Q: A tryptophan sits in a loop at one end of this site on the type 1 fimbrial protein of Enterobacteriaceae. How does a 68-residue minibinder meet it?

The target is MKGVISGTGIARLAGCLPLLLTLSASAVNITFDGELLDRPCQIDSASLNQTVQFLERPVKDFQVPPGKGPAEKFSIRLVDCDTSSIWKTVKLKFSGNPEPGMKEKSDWFLRVSGENQGKLAVGLLDTDGVTPLKLGDAHNNRQGTQIEGNTVTLNFKAFVQATPDAIAQKSVQPGEYESVANFELFYE

The starting binder is SEIYFLRLIAHVEVDGKFHDLTLYAIADENGDARQLRFADRNNPEISDEVYDLVYEQAKVFVKEFINQ

This is the structural model for those sequences.
Amino acid sequence: MKGVISGTGIARLAGCLPLLLTLSASAVNITFDGELLDRPCQIDSASLNQTVQFLERPVKDFQVPPGKGPAEKFSIRLVDCDTSSIWKTVKLKFSGNPEPGMKEKSDWFLRVSGENQGKLAVGLLDTDGVTPLKLGDAHNNRQGTQIEGNTVTLNFKAFVQATPDAIAQKSVQPGEYESVANFELFYE
Amino acid sequence: SEIYFLRLIAHVEVDGKFHDLTLYAIADENGDARQLRFADRNNPEISDEVYDLVYEQAKVFVKEFINQ
């Protein structure tokens, strides 16, 4: 039984033009000039569209509690970071299609495709390597990472786990499975 | 989704005196500010009320700037 997870990051830049707004009042007048800036960091090309492979595991590993495979490491690397900008912190959030078979934990697990859809799901571990990371929550317990150098490396893990019903029914089958996670960066 | 990072200079005249205030913004592709903040609020000649007025007008400027 073999699985993969992949994801995509997004970045963009555009040009500028000044716009003049005036407020005609005896006390206060305000006009603005604006300039587009580069993003504080760039996403390293290897991190934009990467694939994480899970080791093949016997089906039986997913038929008894906790029904969980070993975690695999992956990183998202930010480069050319501007430490002089006003945005001092980067926060990363994962998104994707949650697995409803995880019941109250559905938002911590990504749905897989393949014969084990609804039976296996992919979970993420935060940068501490142990805390489950909820889809939509910023990494590092929502605190993010300070941009203190030219490079920021965010280290995560992914793992596969069987749904409670699949464990109870011993219904996980041999077959490939795949899931997709996307990530987005936020600067504060 | 696409986002934009901006530096703004607000040229503010208050009672005949001129001030430049710097703001930074992160805007979405529709020009709605996800974040908008002054570089600092340390000018003692600018009241909180004026800072708030500049802030509100800066949101409008960001939207127009991105959508032109």

A: Side chains from three binder strands surround the tryptophan. The first strand also pairs with an extended stretch of the target, against which the binder's helix rests. All structures and effects here come from comparing computed models, not from measurement. Each step mutates the reference, the best binder so far.

Q: What does Arg34→Phe/Gln68→Ser do? Arg34, on the third strand, forms a salt bridge with target Glu184; terminal Gln68 has no lasting contact.

A: It comes out behind in the prediction. Neither new residue engages the target, so losing the charge pair may be the cost.

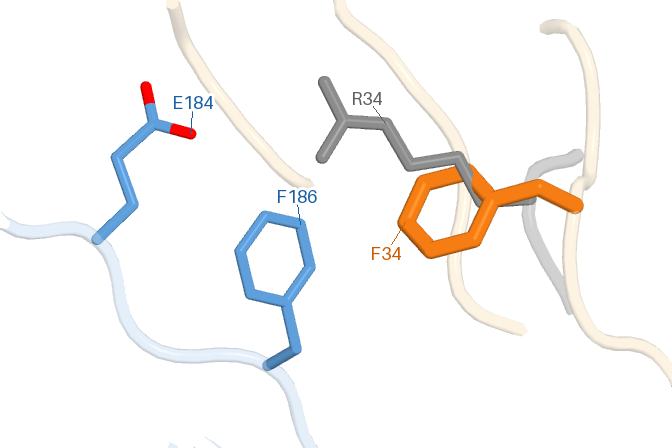
Arg34→Phe near target Glu184 and Phe186, with the old side chain gray, the new one orange and target residues blue. Throughout, dashed lines are the polar contacts of just the one model drawn; the discussion ignores those that don't recur across predictions.

Q: And Phe5→Tyr/Gln35→Arg? First-strand Phe5 nestles among target Leu37, Arg39, Pro40, Trp87 and Tyr187; third-strand Gln35 hydrogen-bonds to Trp87 and Tyr187's backbone.

A: The calculation disfavors it. Tyrosine keeps a backbone bond to target Leu37 but stops packing against it and Pro40. Arginine trades the glutamine's bonds for a salt bridge to target Glu188. Either change could be responsible.

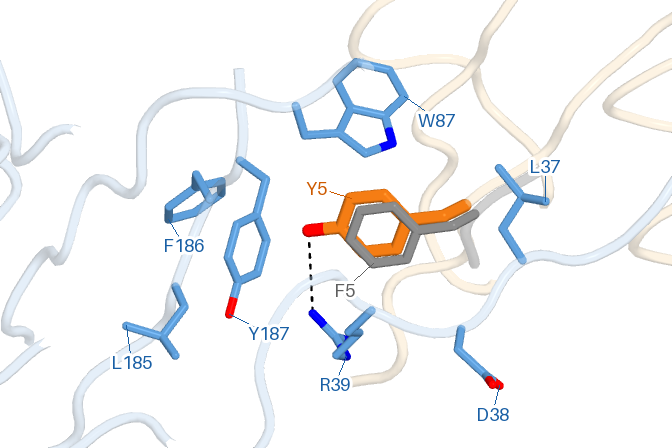
Phe5→Tyr among target Leu37, Arg39, Trp87 and Tyr187.

Q: What about Ser1→Asn/Arg37→Glu? Terminal Ser1 has no regular partner, while third-strand Arg37 leans on target Ile86.

A: The pair is predicted to diminish binding. Neither replacement holds a contact, and glutamate may be unwelcome near the acidic target Glu188.

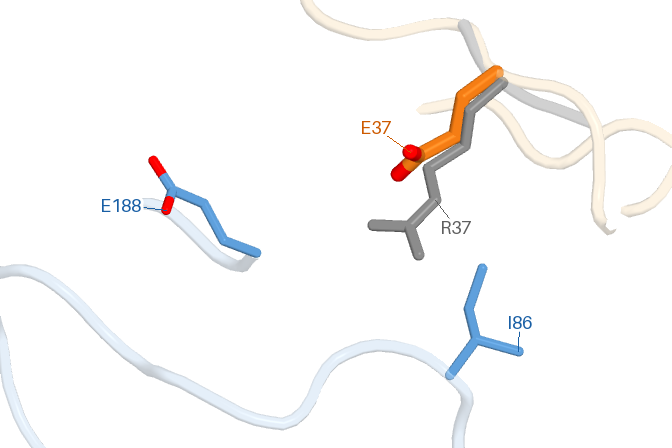
Arg37→Glu near target Ile86 and Glu188.

Q: Second-strand Tyr24 touches target Leu37, Ile86 and Trp87. How does Tyr24→Ala fare?

A: It is inferior by the score. Alanine still meets Ile86 and Trp87 but not Leu37, suggesting that the ring usefully spans this hydrophobic patch.

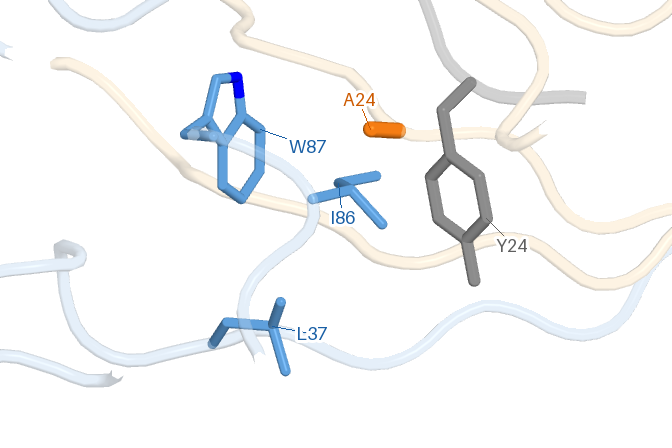
Tyr24→Ala beside target Leu37, Ile86 and Trp87.

Q: And Leu8→Val, where the first strand only grazes target Asp33 and Gly34?

A: It comes out ahead in the prediction and becomes the reference. Valine packs against target Phe32, although binder Gln57 leaves target Ile30. The added contact and valine's preference for strands may both help.

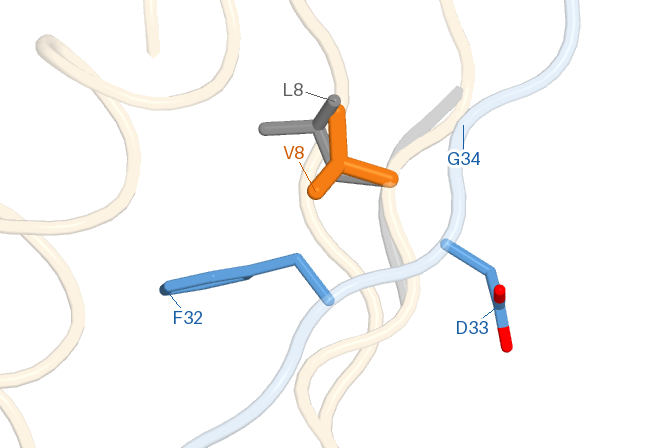
Leu8→Val beside target Phe32, Asp33 and Gly34.

Q: Along that strand, Leu6 rests on target Leu36, and Glu13 pairs backbones with target Asn29. What of Leu6→Val/Glu13→Gln?

A: It is strongly disfavored by the calculation. Glutamine preserves the pairing, but valine scarcely reaches Leu36, and binder Gln35 loses its bond to target Trp87. The shorter side chain at position 6 is a plausible cause, though it is not isolated.

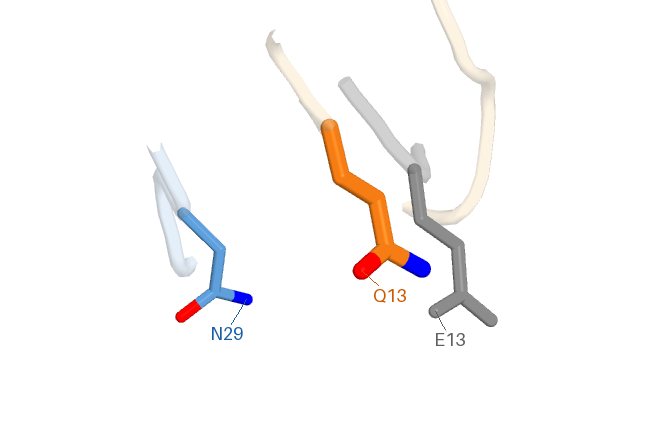
Glu13→Gln beside target Asn29.

Q: What happens with Val12→Leu/Ile26→Ser? First-strand Val12 contacts target Ile30, and second-strand Ile26 contacts target Trp87.

A: The design falls far behind in the prediction. Leucine still meets Ile30, but serine loses hold of the target, and other contacts go, including binder Gln35's bond to Trp87. Uncovering the tryptophan may contribute.

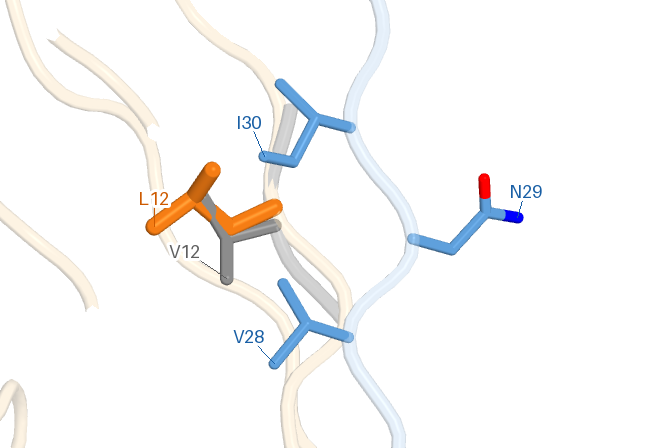
Val12→Leu near target Val28, Asn29 and Ile30.

Q: In the helix, Ala58 faces target Phe32, and Phe65 covers target Gly34 and Leu36. What does Ala58→Lys/Phe65→Ile do?

A: It is predicted to destabilize the complex severely. The binder cannot be placed reliably, so its new contacts are unknown. Lysine might crowd Phe32, while isoleucine lacks a flat ring to lay over glycine.

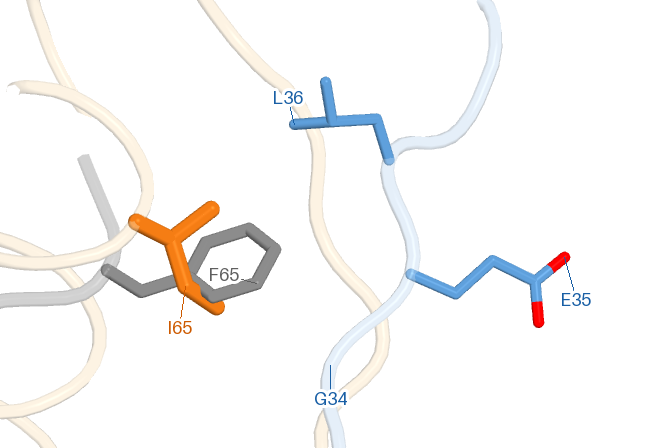
Phe65→Ile with target Gly34, Glu35 and Leu36.

Q: And Ile26→Gln/Arg37→Lys? Ile26 lies against target Trp87, and in this reference Arg37 hydrogen-bonds to target Ile86's backbone.

A: The calculation favors the pair, and both carry forward. Glutamine retains the Trp87 contact and bonds to target Tyr187's backbone, while lysine lies along Ile86 and Trp87. Binder Gln35 now packs against Trp87 instead of bonding to it. Long side chains with polar tips seem suited here, though neither mutation can take sole credit.

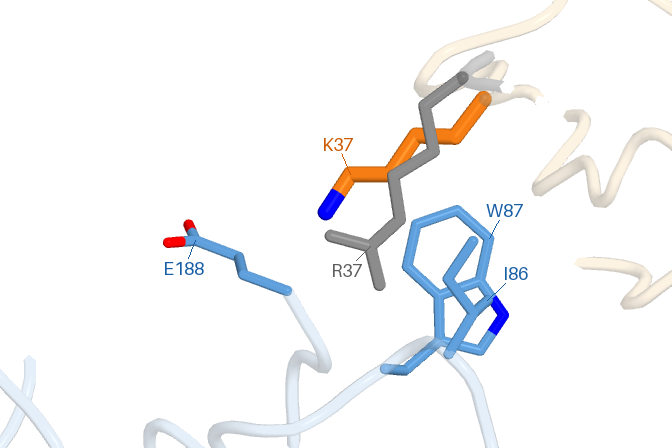
Arg37→Lys beside target Ile86, Trp87 and Glu188.

Q: What about Gln35→Arg alone? Gln35 now touches target Trp87 and Glu188 and bonds to Tyr187's backbone.

A: The prediction is about level, so the reference stays. A salt bridge to Glu188 replaces the backbone bond, perhaps an even trade, and binder Leu6 slips off target Leu36. This casts suspicion on Phe5→Tyr in the earlier pair, although the background differs.

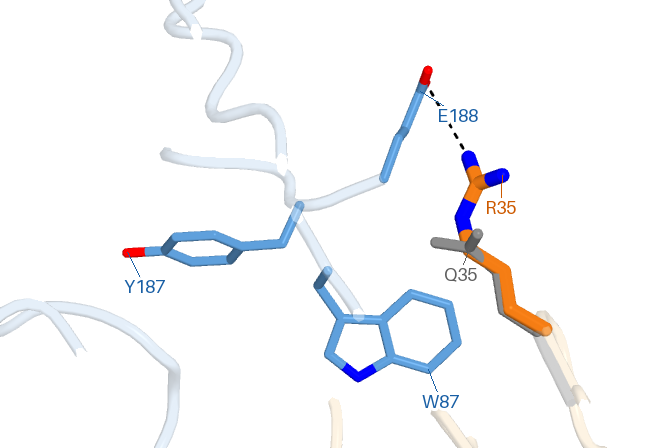
Gln35→Arg beside target Trp87, Tyr187 and Glu188.

Q: First-strand Tyr4 lies against target Leu36. How does Tyr4→Lys compare?

A: Binding is predicted to diminish. Lysine only brushes Leu36, and contacts shift around target Trp87. A ring probably covers the leucine better than a flexible, charged chain.

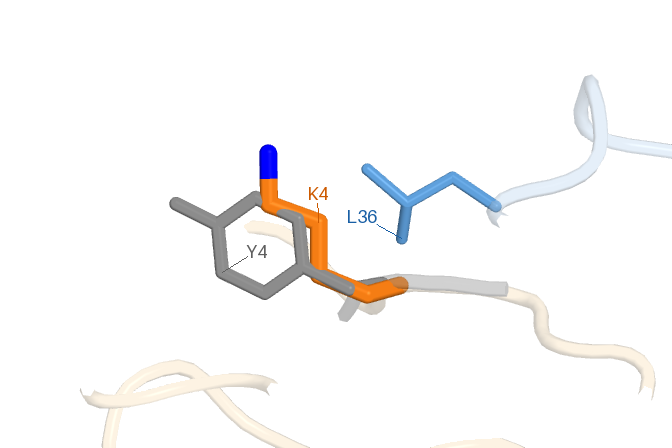
Tyr4→Lys beside target Leu36.

Q: And Phe5→Ser/Ala10→Glu? Phe5 occupies its pocket by target Trp87, while Ala10, on the same strand, meets target Phe32.

A: It is far inferior by the score, and no dependable binding arrangement emerges. Emptying the pocket and putting a charge against Phe32 could each be damaging.

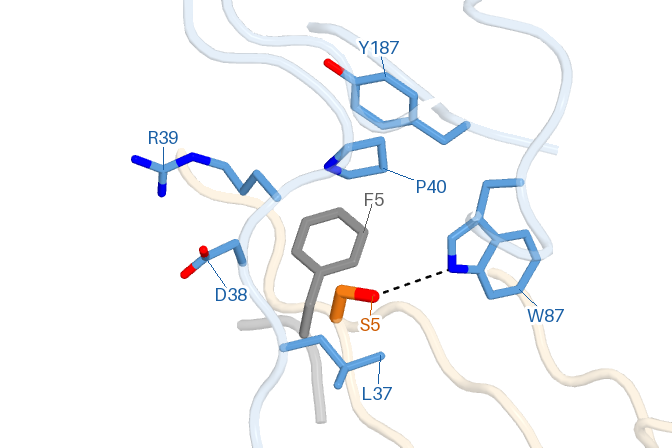
Phe5→Ser with target Leu37, Pro40, Trp87 and Tyr187.

Q: What does Phe5→Trp do in that same pocket?

A: It comes out far behind in the prediction. Tryptophan keeps all of phenylalanine's partners and adds target Asp38, so the contacts do not explain the result. The larger ring may fit awkwardly.

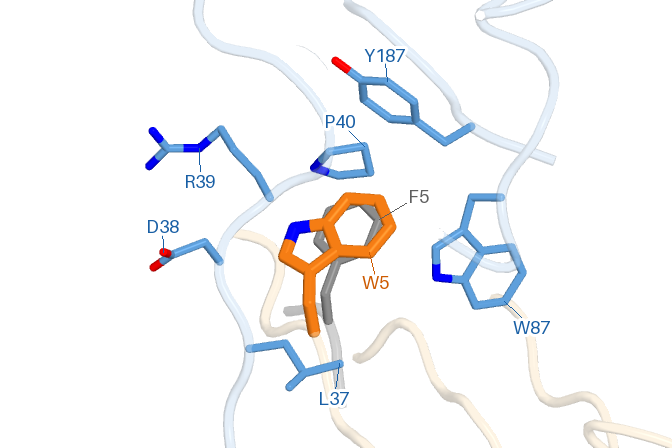
Phe5→Trp among target Leu37, Asp38, Trp87 and Tyr187.

Q: Loop residue Asp15 pairs backbones with target Ala27, and second-strand Ala25 skims target Trp87. What about Asp15→Leu/Ala25→Ser?

A: This step is disfavored by the calculation. Leucine loses the backbone bond, serine remains peripheral, and binder Lys37 leaves target Ile86 and Trp87. Those losses may outweigh new contacts made by binder Arg34.

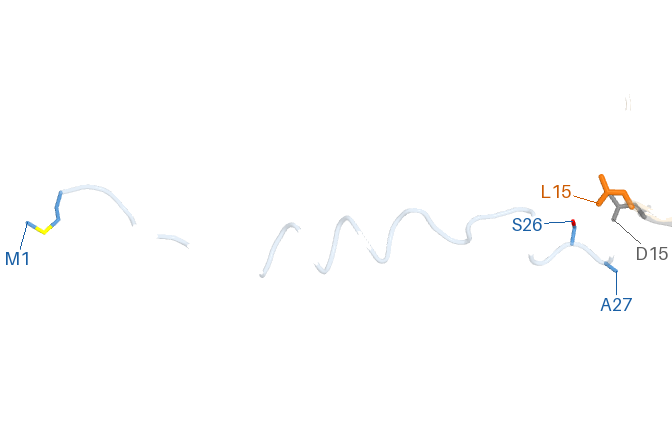
Asp15→Leu near target Met1, Ser26 and Ala27.

Q: And Val12→Trp/Ala33→Val? Val12 touches target Ile30, while Ala33, in a loop, has no persistent contact.

A: The pair is predicted to boost binding and becomes the reference. Tryptophan spans target Val28 and Ile30, valine stays off the target, and binder Glu2 gains a salt bridge to target Arg39. Binder Glu13 and Asp15 lose their backbone bonds. Broader hydrophobic cover may compensate, but the two mutations' effects cannot be separated.

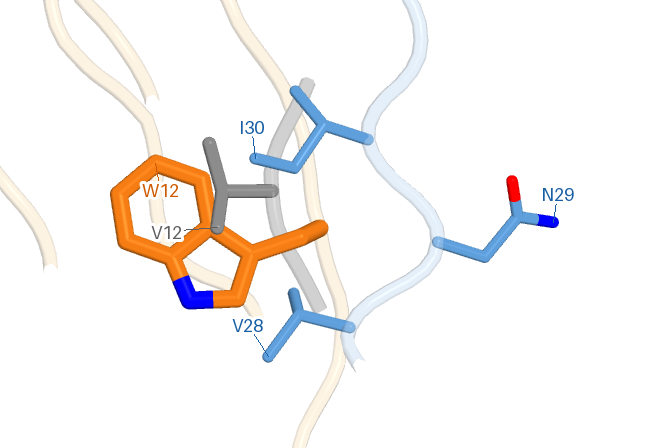
Val12→Trp beside target Val28, Asn29 and Ile30.

Q: First-strand Ile9 pairs backbones with target Asp33. What follows from Ile9→Tyr?

A: The score is essentially unchanged, and isoleucine stays. Tyrosine keeps the pairing and adds a hydrogen bond to target Glu35, which may do little more than replace bonds to water.

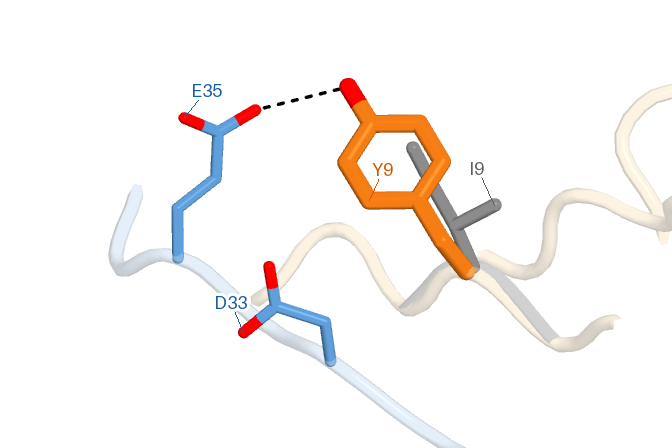
Ile9→Tyr beside target Asp33 and Glu35.

Q: And Ala39→Arg, at a binder loop position that hardly reaches target Ile86?

A: The calculation finds little difference, so it is not kept. Arginine is just as marginal, apparently finding no partner for its charge.

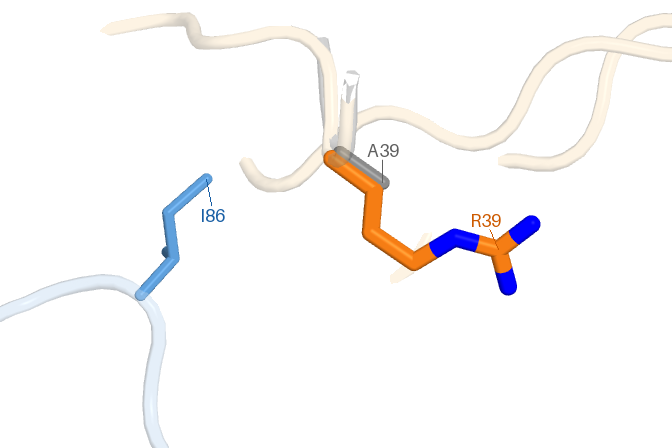
Ala39→Arg near target Ile86.

Q: Which design stands best overall?

A: The one carrying Leu8→Val/Val12→Trp/Ile26→Gln/Ala33→Val/Arg37→Lys. It is far superior to the start by the score, with a confidently predicted interface.

Its sequence is SEIYFLRVIAHWEVDGKFHDLTLYAQADENGDVRQLKFADRNNPEISDEVYDLVYEQAKVFVKEFINQ

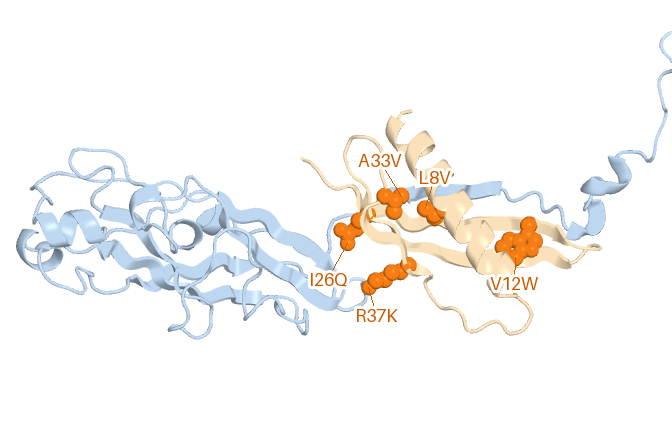
The final complex, with the target pale blue, the binder pale orange and side chains that differ from the start as orange spheres.

Q: What does this target want from a binder?

A: The predictions favor a strand whose positions 5, 7, 9 and 11 pair backbones with target Leu37, Glu35, Asp33 and Thr31, flanked by well-fitted hydrophobic side chains. That means phenylalanine at binder position 5, with binder Tyr4, Leu6 and Phe65 around target Leu36. Compact binder Val8, Ala10 and Ala58 join Phe61 around target Phe32, and binder Trp12 covers target Val28 and Ile30.

Around target Trp87, they favor binder Tyr24 and long side chains with polar tips: Gln26, Gln35 and Lys37. They argue against enlarging binder Phe5 or removing the rings at 4 and 24. Less certainly, since these mutations come in pairs, they disfavor short side chains at 6 and 26, an acid at 37 and charges facing target Phe32. Extra polar contacts at the rim bring little predicted gain on their own.